# Mutating a minibinder against FliS

The target is the flagellar protein FliS, from the Bacteroidota/Chlorobiota group.

Target sequence: MYALRQQSADSDVAVMPSPVQTAATNRYRKEDSINLTPVQVIGRLYDVAILAIKKDDQDLARRAINELISALNFEYQEVSLGLFRLYDYCKTCLREGKKDEALNVLTELRGAWAEAFKL

Starting binder: MSFKEALEKLEESFEKKGGGYSLSEYARALVYVYALMQVKSSEARKKYAREMLRIYKEEQRLNKELLRLMLSFMGEETRREFKEAYKEVYG

Backbone model:
Amino acid sequence: MYALRQQSADSDVAVMPSPVQTAATNRYRKEDSINLTPVQVIGRLYDVAILAIKKDDQDLARRAINELISALNFEYQEVSLGLFRLYDYCKTCLREGKKDEALNVLTELRGAWAEAFKL
Amino acid sequence: MSFKEALEKLEESFEKKGGGYSLSEYARALVYVYALMQVKSSEARKKYAREMLRIYKEEQRLNKELLRLMLSFMGEETRREFKEAYKEVYG
Repeated sequence: MYALRQQSADSDVAVMPSPVQTAATNRYRKEDSINLTPVQVIGRLYDVAILAIKKDDQDLARRAINELISALNFEYQEVSLGLFRLYDYCKTCLREGKKDEALNVLTELRGAWAEAFKL
Repeated sequence: MSFKEALEKLEESFEKKGGGYSLSEYARALVYVYALMQVKSSEARKKYAREMLRIYKEEQRLNKELLRLMLSFMGEETRREFKEAYKEVYG
């Protein structure tokens, strides 16, 4: 899955249903875009990473965070670099056994993502 | 470089530059701007900007430093739209 560039992140999102609050946001974005929106992909990847960390599945957590990094749109370089640094910080936290710190950042990012697109 | 040293450098640089907001507030602001930059429709961007700003106003968690940071990440069109939304929400 992650080896297929055009399907790596999008395939996982296409399987997971969206919550009701994001349906309106996703419907509007889909009308503006021919391709699948990154909204669903990013939300799912956060959920996978968070659950993996809670279950002490380090390999899955790192893979999900790497997919978040690969999904970044660097057209907007400074904000995307900020997000990259936060994702990299989370991976460093996991390597050092500081899973609560990684969970705190990822949970805040997930909440902000939901707020941004559920409204 | 050890994890502690890398983290301390990142936080030190962040605190010296940021002042006035937490890492958590920085993370939310980044996601909000990133999300706005993904939206192709000007009308949709304005709608989402108003909604984000209403959340900030209700929570009383948007200060000048955080607003300046968010605007600095935006392109000119999105920045104008966000400033307009700011005036609508905050008066």

Every structure here is a computed model, and every binding outcome is a prediction drawn from those models rather than a measurement.

## The outer helices

Is there any binding penalty from F73L? None: the prediction is a large bonus, and this variant becomes the baseline. In the binder's fourth helix, Phe73 lies against the target's Glu78 and Val79, while the smaller leucine touches only Glu78. The binder also repositions, losing its Arg28 salt bridge to the target's Glu108, along with contacts from its Val31 and Tyr32. These losses don't explain the gain, though a less bulky side chain may let the binder sit more comfortably.

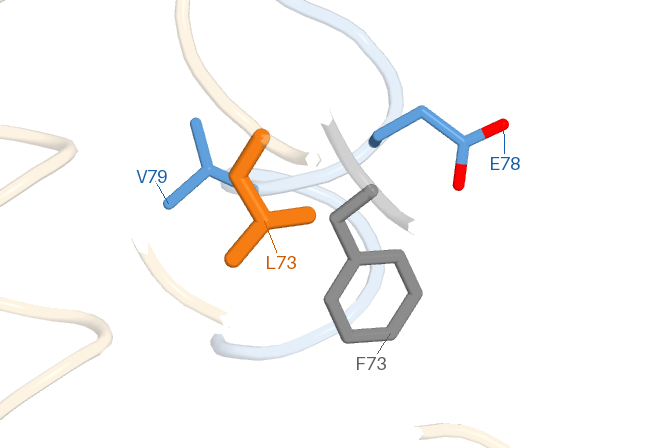
F73L beside the target's Glu78 and Val79, with the old side chain in gray, the new one in orange and target residues in blue. Each close-up shows one of several predicted models, with close polar atoms joined by dashes; a bond that most other predictions lack is treated as absent in the text.

Does binding get worse or better with L10I? Most likely neither, so the baseline stays. Leu10, in the binder's first helix, touches the target's Leu86 and Tyr89, whereas isoleucine finds no consistent partner. Those contacts appear to be dispensable.

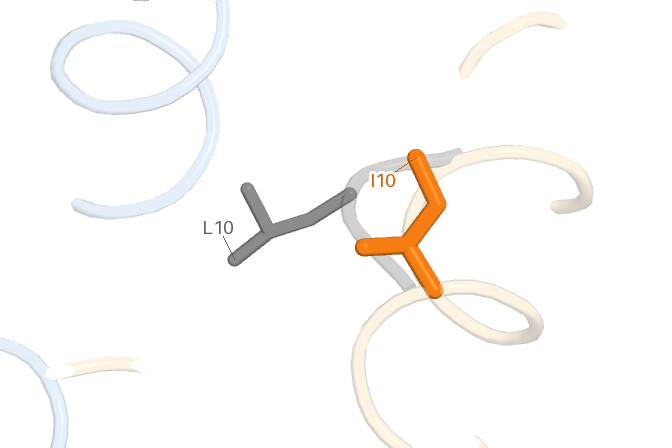
L10I, with the old binder overlaid on the new pose and no target residue near enough to draw.

## The second helix and a nearby loop

What's the verdict on L30F? Unfavorable, with weaker predicted binding. The binder's Leu30 nestles against the target's Gly82, Leu83 and Leu86. Phenylalanine trades Leu86 for Val79, and the binder moves, making some new contacts but pulling its Leu7 and Leu10 off the target's Tyr89. The rigid ring may be too bulky for this spot.

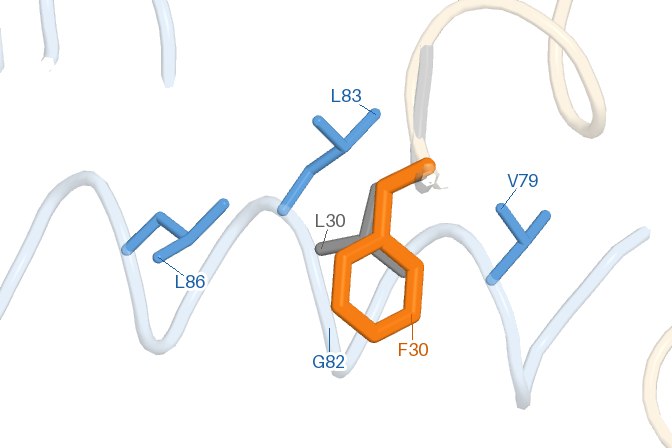
L30F with the target's Val79, Gly82, Leu83 and Leu86, the old binder overlaid on the new pose.

How does A27L rate as a modification? Very harmful, most likely. The binder's Ala27 rests on the target's Leu109, and with leucine there the model can't place the binder reliably. Alanine suits closely spaced helices, and there is probably no room for more.

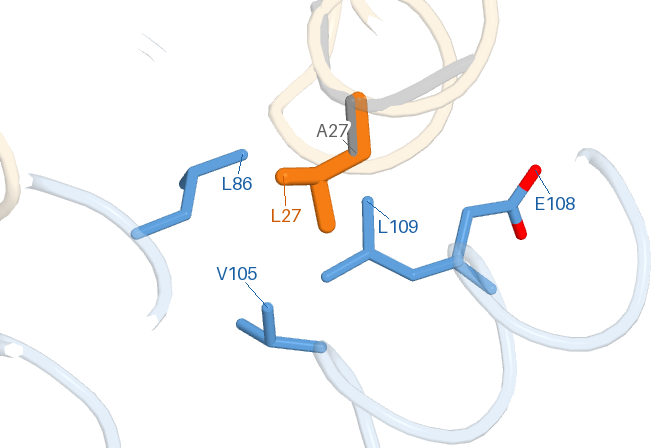
A27L overlaid on the earlier pose, with the target's Leu86, Val105, Glu108 and Leu109.

What does A35E do to target engagement? It probably weakens it greatly. The binder's Ala35 meets the target's Phe117, but the glutamate variant has no dependable bound arrangement. A longer, charged side chain is likely a poor match for that nonpolar ring.

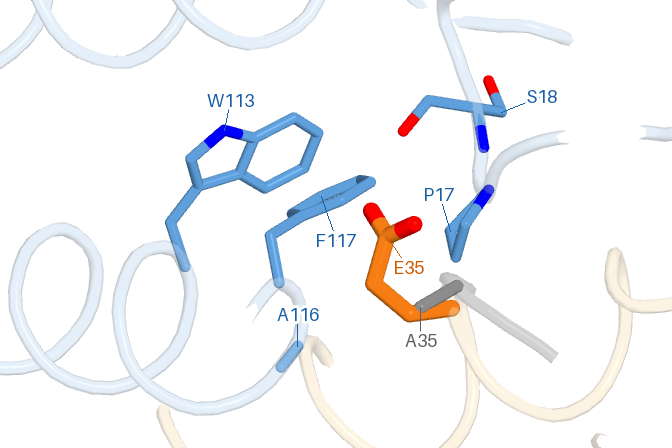
A35E with target residues including Trp113, Ala116 and Phe117.

Does S41A carry a binding penalty? Yes, a large one is predicted. Ser41, in the loop after the binder's second helix, only grazes the target's Asp12, yet with alanine the binder's placement becomes uncertain. So faint a contact doesn't account for this. Perhaps the serine hydroxyl helps shape the binder's own loop.

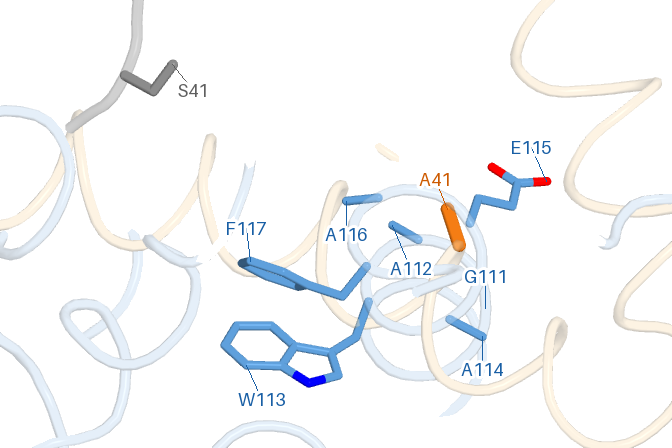
S41A overlaid on the earlier pose, with the target's Gly111 through Phe117.

Is binding worse or better with Y26F? Much worse, most likely. The binder's Tyr26 leans on the target's Leu86, and removing its hydroxyl leaves no trustworthy model of the complex. Phenylalanine could make the same nonpolar contact, so the reason is unclear.

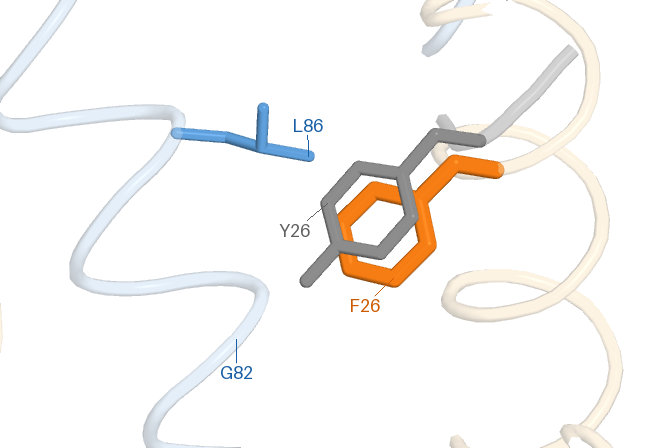
Y26F beside the target's Gly82 and Leu86.

And the verdict on S24K? Favorable: predicted binding improves, and the mutation joins F73L in the baseline. The binder's Ser24 touches the target's Glu108, and so does the lysine. A positive charge near that acid could help, although no salt bridge appears.

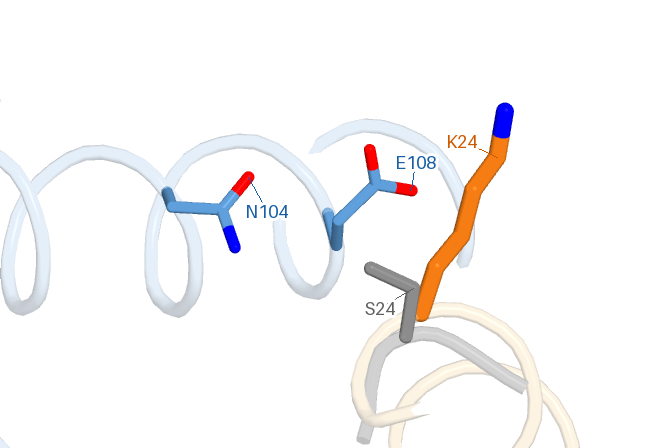
S24K with the target's Asn104 and Glu108.

## The third helix

How should we rate Y48G? Harmful, most likely. The binder's Tyr48 just brushes the target's Ala14 and Val15, and glycine keeps no lasting contact. The binder settles differently, bringing its Phe3 to the target's Lys98. Glycine offers no side chain and tends to loosen helices, either of which could be the cost.

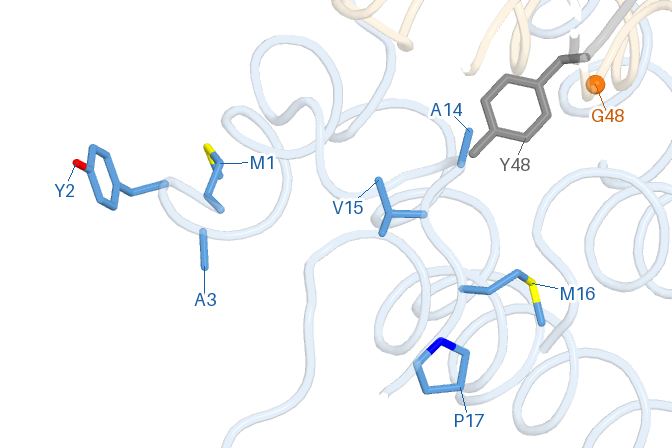
Y48G with target residues including Ala14, Val15, Met16 and Pro17.

What follows from E51V? Probably weaker engagement. The binder's Glu51 makes glancing contact with the target's Lys118, while valine lies against Leu119 instead. The new nonpolar contact may not repay the loss of a negative charge near that lysine, and valine is also less at home in a helix.

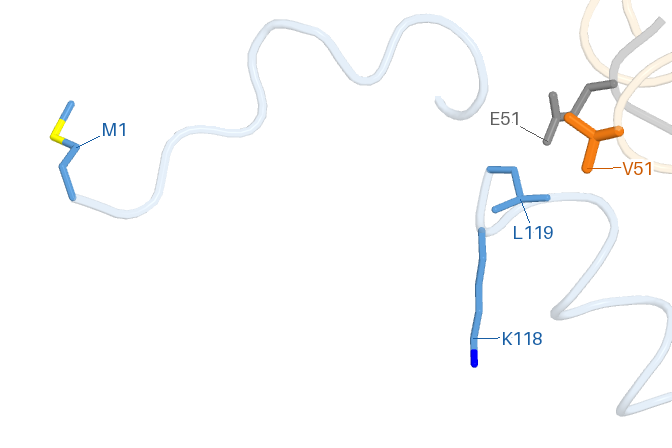
E51V with the target's Met1, Lys118 and Leu119.

Any binding penalty from Y48K? None; it's a predicted bonus, and the baseline is now F73L/S24K/Y48K. Where the binder's tyrosine skims the target's Ala14 and Val15, lysine hydrogen-bonds to the backbone of Ala116 and Leu119. The binder's Lys24 also picks up the target's Asn104. Lysine's long reach and charged tip seem well suited to the backbone oxygens at the end of the target's helix, which neither tyrosine nor glycine engages.

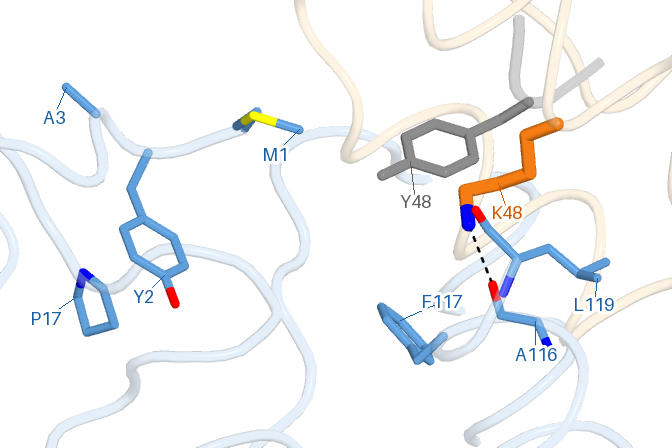
Y48K with target residues including Ala116, Phe117 and Leu119.

## Along the second helix

On this baseline, does Y26F make binding worse or better? Worse, most likely. Phenylalanine keeps the tyrosine's contact with the target's Leu86, but the binder's position changes. Its Glu51 gains a salt bridge to the target's Lys118, while its Leu10 and Lys24 let go of the target's Arg85 and Asn104, respectively. The hydroxyl seems to matter in both backgrounds, though it has no evident partner on the target.

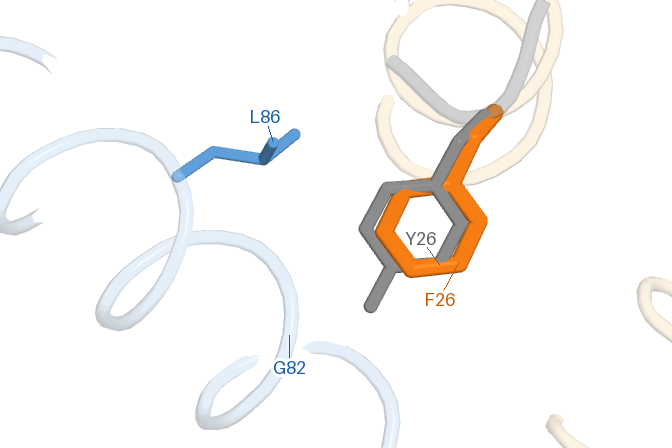
Y26F with the target's Gly82 and Leu86.

What's the verdict on M37L? Neutral: predicted binding is about the same, and methionine stays. Either binder residue sits against the target's Tyr76 and hydrogen-bonds to it through the binder's backbone. That bond needs no particular side chain, which may explain the tolerance.

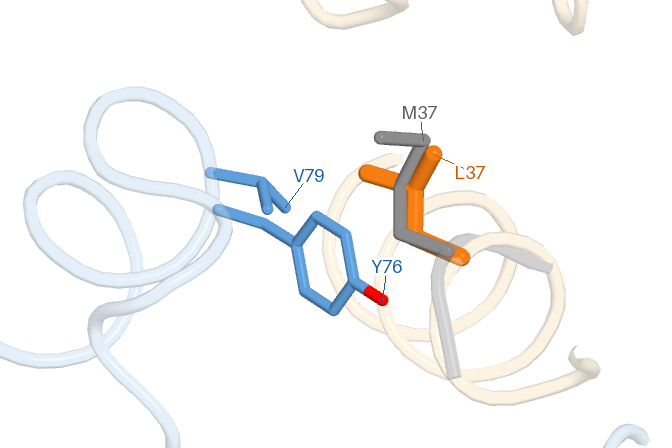
M37L with the target's Tyr76 and Val79, the old binder overlaid on the new pose.

How does L30M rate? Neutral, most likely, so it isn't kept. Methionine preserves the leucine's contacts with the target's Gly82, Leu83 and Leu86, although the binder's Lys24 slips off the target's Asn104. A flexible chain of similar size apparently fits where phenylalanine's ring struggles.

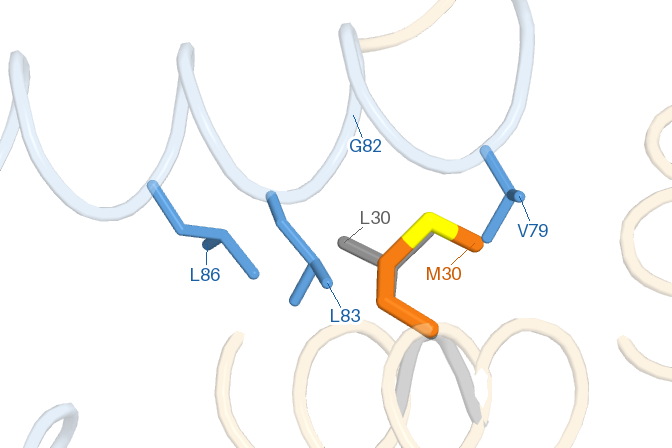
L30M with the target's Val79, Gly82, Leu83 and Leu86.

What is the consequence of Y34P for engagement? Probably a severe weakening. The binder's Tyr34 fits among the target's Leu72, Val79, Leu83 and Trp113 and hydrogen-bonds to the backbone of Asn73. With proline, no convincing complex emerges. Proline removes both ring and hydroxyl and tends to kink a helix, and this variant can't separate those effects.

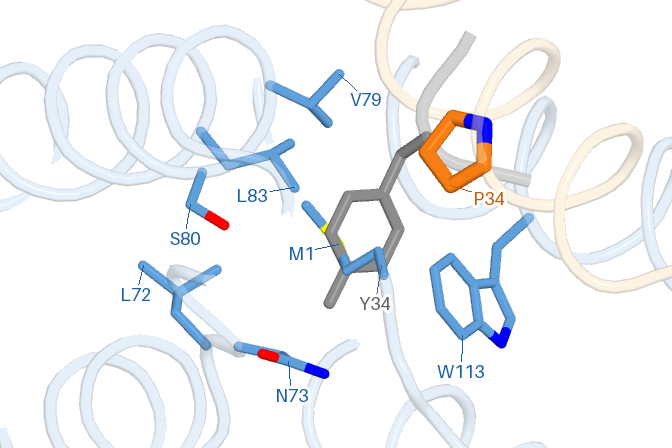
Y34P with target residues including Leu72, Asn73, Val79, Leu83 and Trp113.

Is there a binding penalty from Y32H? None is predicted, and no bonus either, so the baseline holds. The binder's Tyr32 touches the target's Ala112 and Ala116 and hydrogen-bonds to Glu115. Histidine gives up only Ala112, suggesting that a smaller polar ring will do. Other changes may cancel out: the binder's Glu51 forms a salt bridge with the target's Lys118, but its Glu59 comes near the like-charged Glu115 on the target.

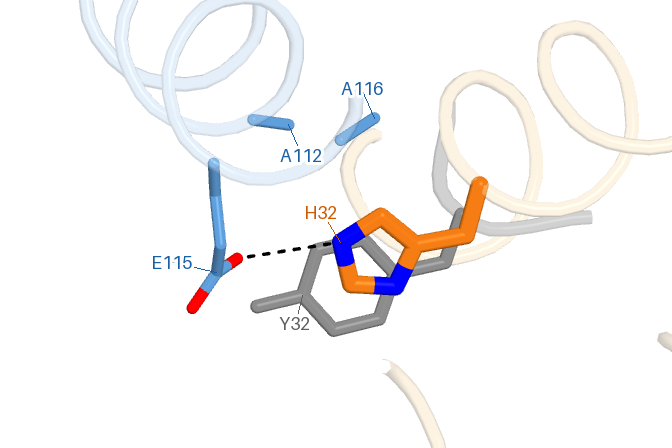
Y32H with the target's Ala112, Glu115 and Ala116.

## The interface near Tyr89 and Glu108 of the target

Does binding get worse or better with L10V? Most likely neither, and leucine remains. The binder's Leu10 now reaches the target's Arg85, Leu86 and Tyr89. The shorter valine retains only Tyr89, while the binder's Phe3 gains the target's Thr92. As with isoleucine, fewer contacts here seem to cost little.

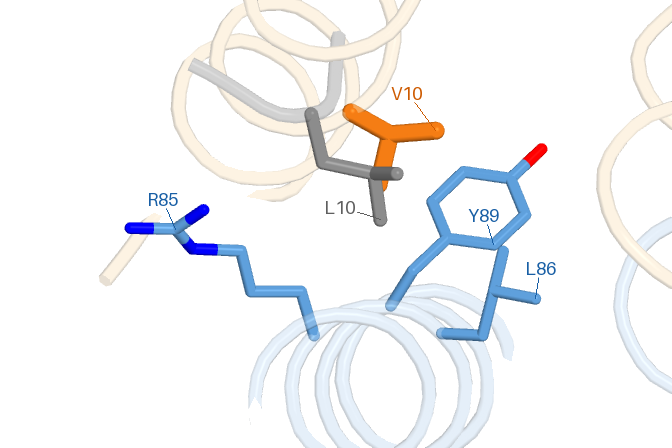
L10V with the target's Arg85, Leu86 and Tyr89.

What's the verdict on K24S? Neutral, with predicted binding about unchanged, so lysine stays. Restoring the binder's serine keeps the contact with the target's Glu108 but drops Asn104, and the binder's Leu10 leaves the target's Arg85. Lysine's earlier advantage may depend on background, since the baseline has acquired Y48K in the meantime.

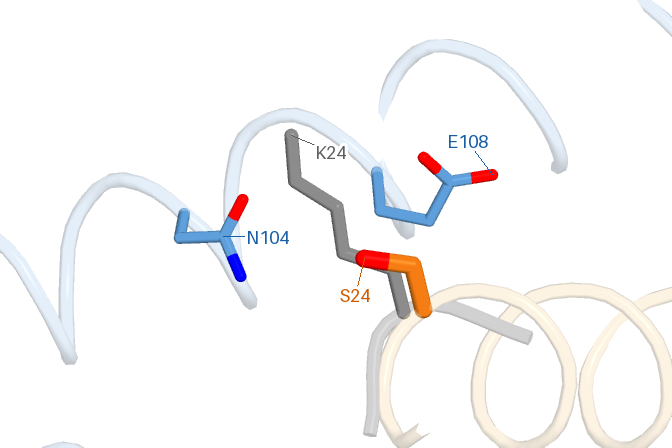
K24S with the target's Asn104 and Glu108.

## What FliS wants from a binder

The best design overall is F73L/S24K/Y48K, predicted to bind far better than the starting binder, with a confidently modeled interface.

Final binder: MSFKEALEKLEESFEKKGGGYSLKEYARALVYVYALMQVKSSEARKKKAREMLRIYKEEQRLNKELLRLMLSLMGEETRREFKEAYKEVYG

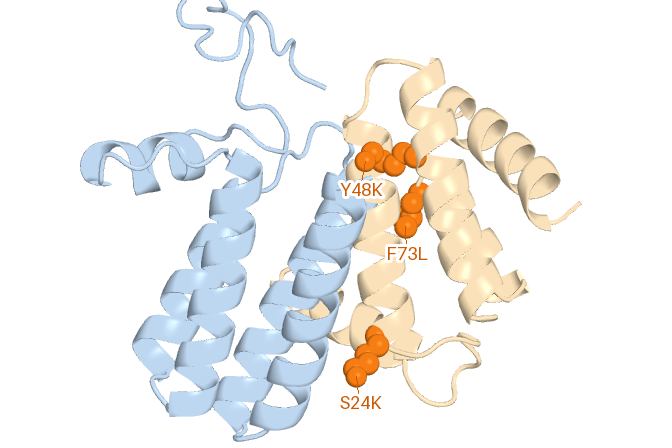
The final complex, with the target in pale blue, the binder in pale orange and the side chains that differ from the start as orange spheres.

In the models, the binder's second helix carries most of the interface, covering a largely nonpolar stretch of target that includes Leu83, Leu86, Leu109, Trp113 and Phe117. Along that helix, the predictions favor small alanines at 27 and 35, leucine or methionine at 30, and tyrosines at 26 and 34. Either tyrosine or histidine at 32 can hydrogen-bond to the target's Glu115, and methionine or leucine serves at 37.

Elsewhere on the binder, the predictions favor leucine over phenylalanine at 73, lysine at 48 to reach the target's backbone, serine at 41 and glutamate at 51. Lysine at 24 helps in one background but is no better than serine in another, and position 10 accepts leucine, isoleucine or valine.

The predictions argue against extra bulk at binder positions 27 and 30, glutamate at 35, and residues that suit helices poorly, such as proline at 34, glycine at 48 and valine at 51. They also discourage removing the hydroxyls of the binder's Tyr26 and Ser41, even though neither has an obvious job at the interface.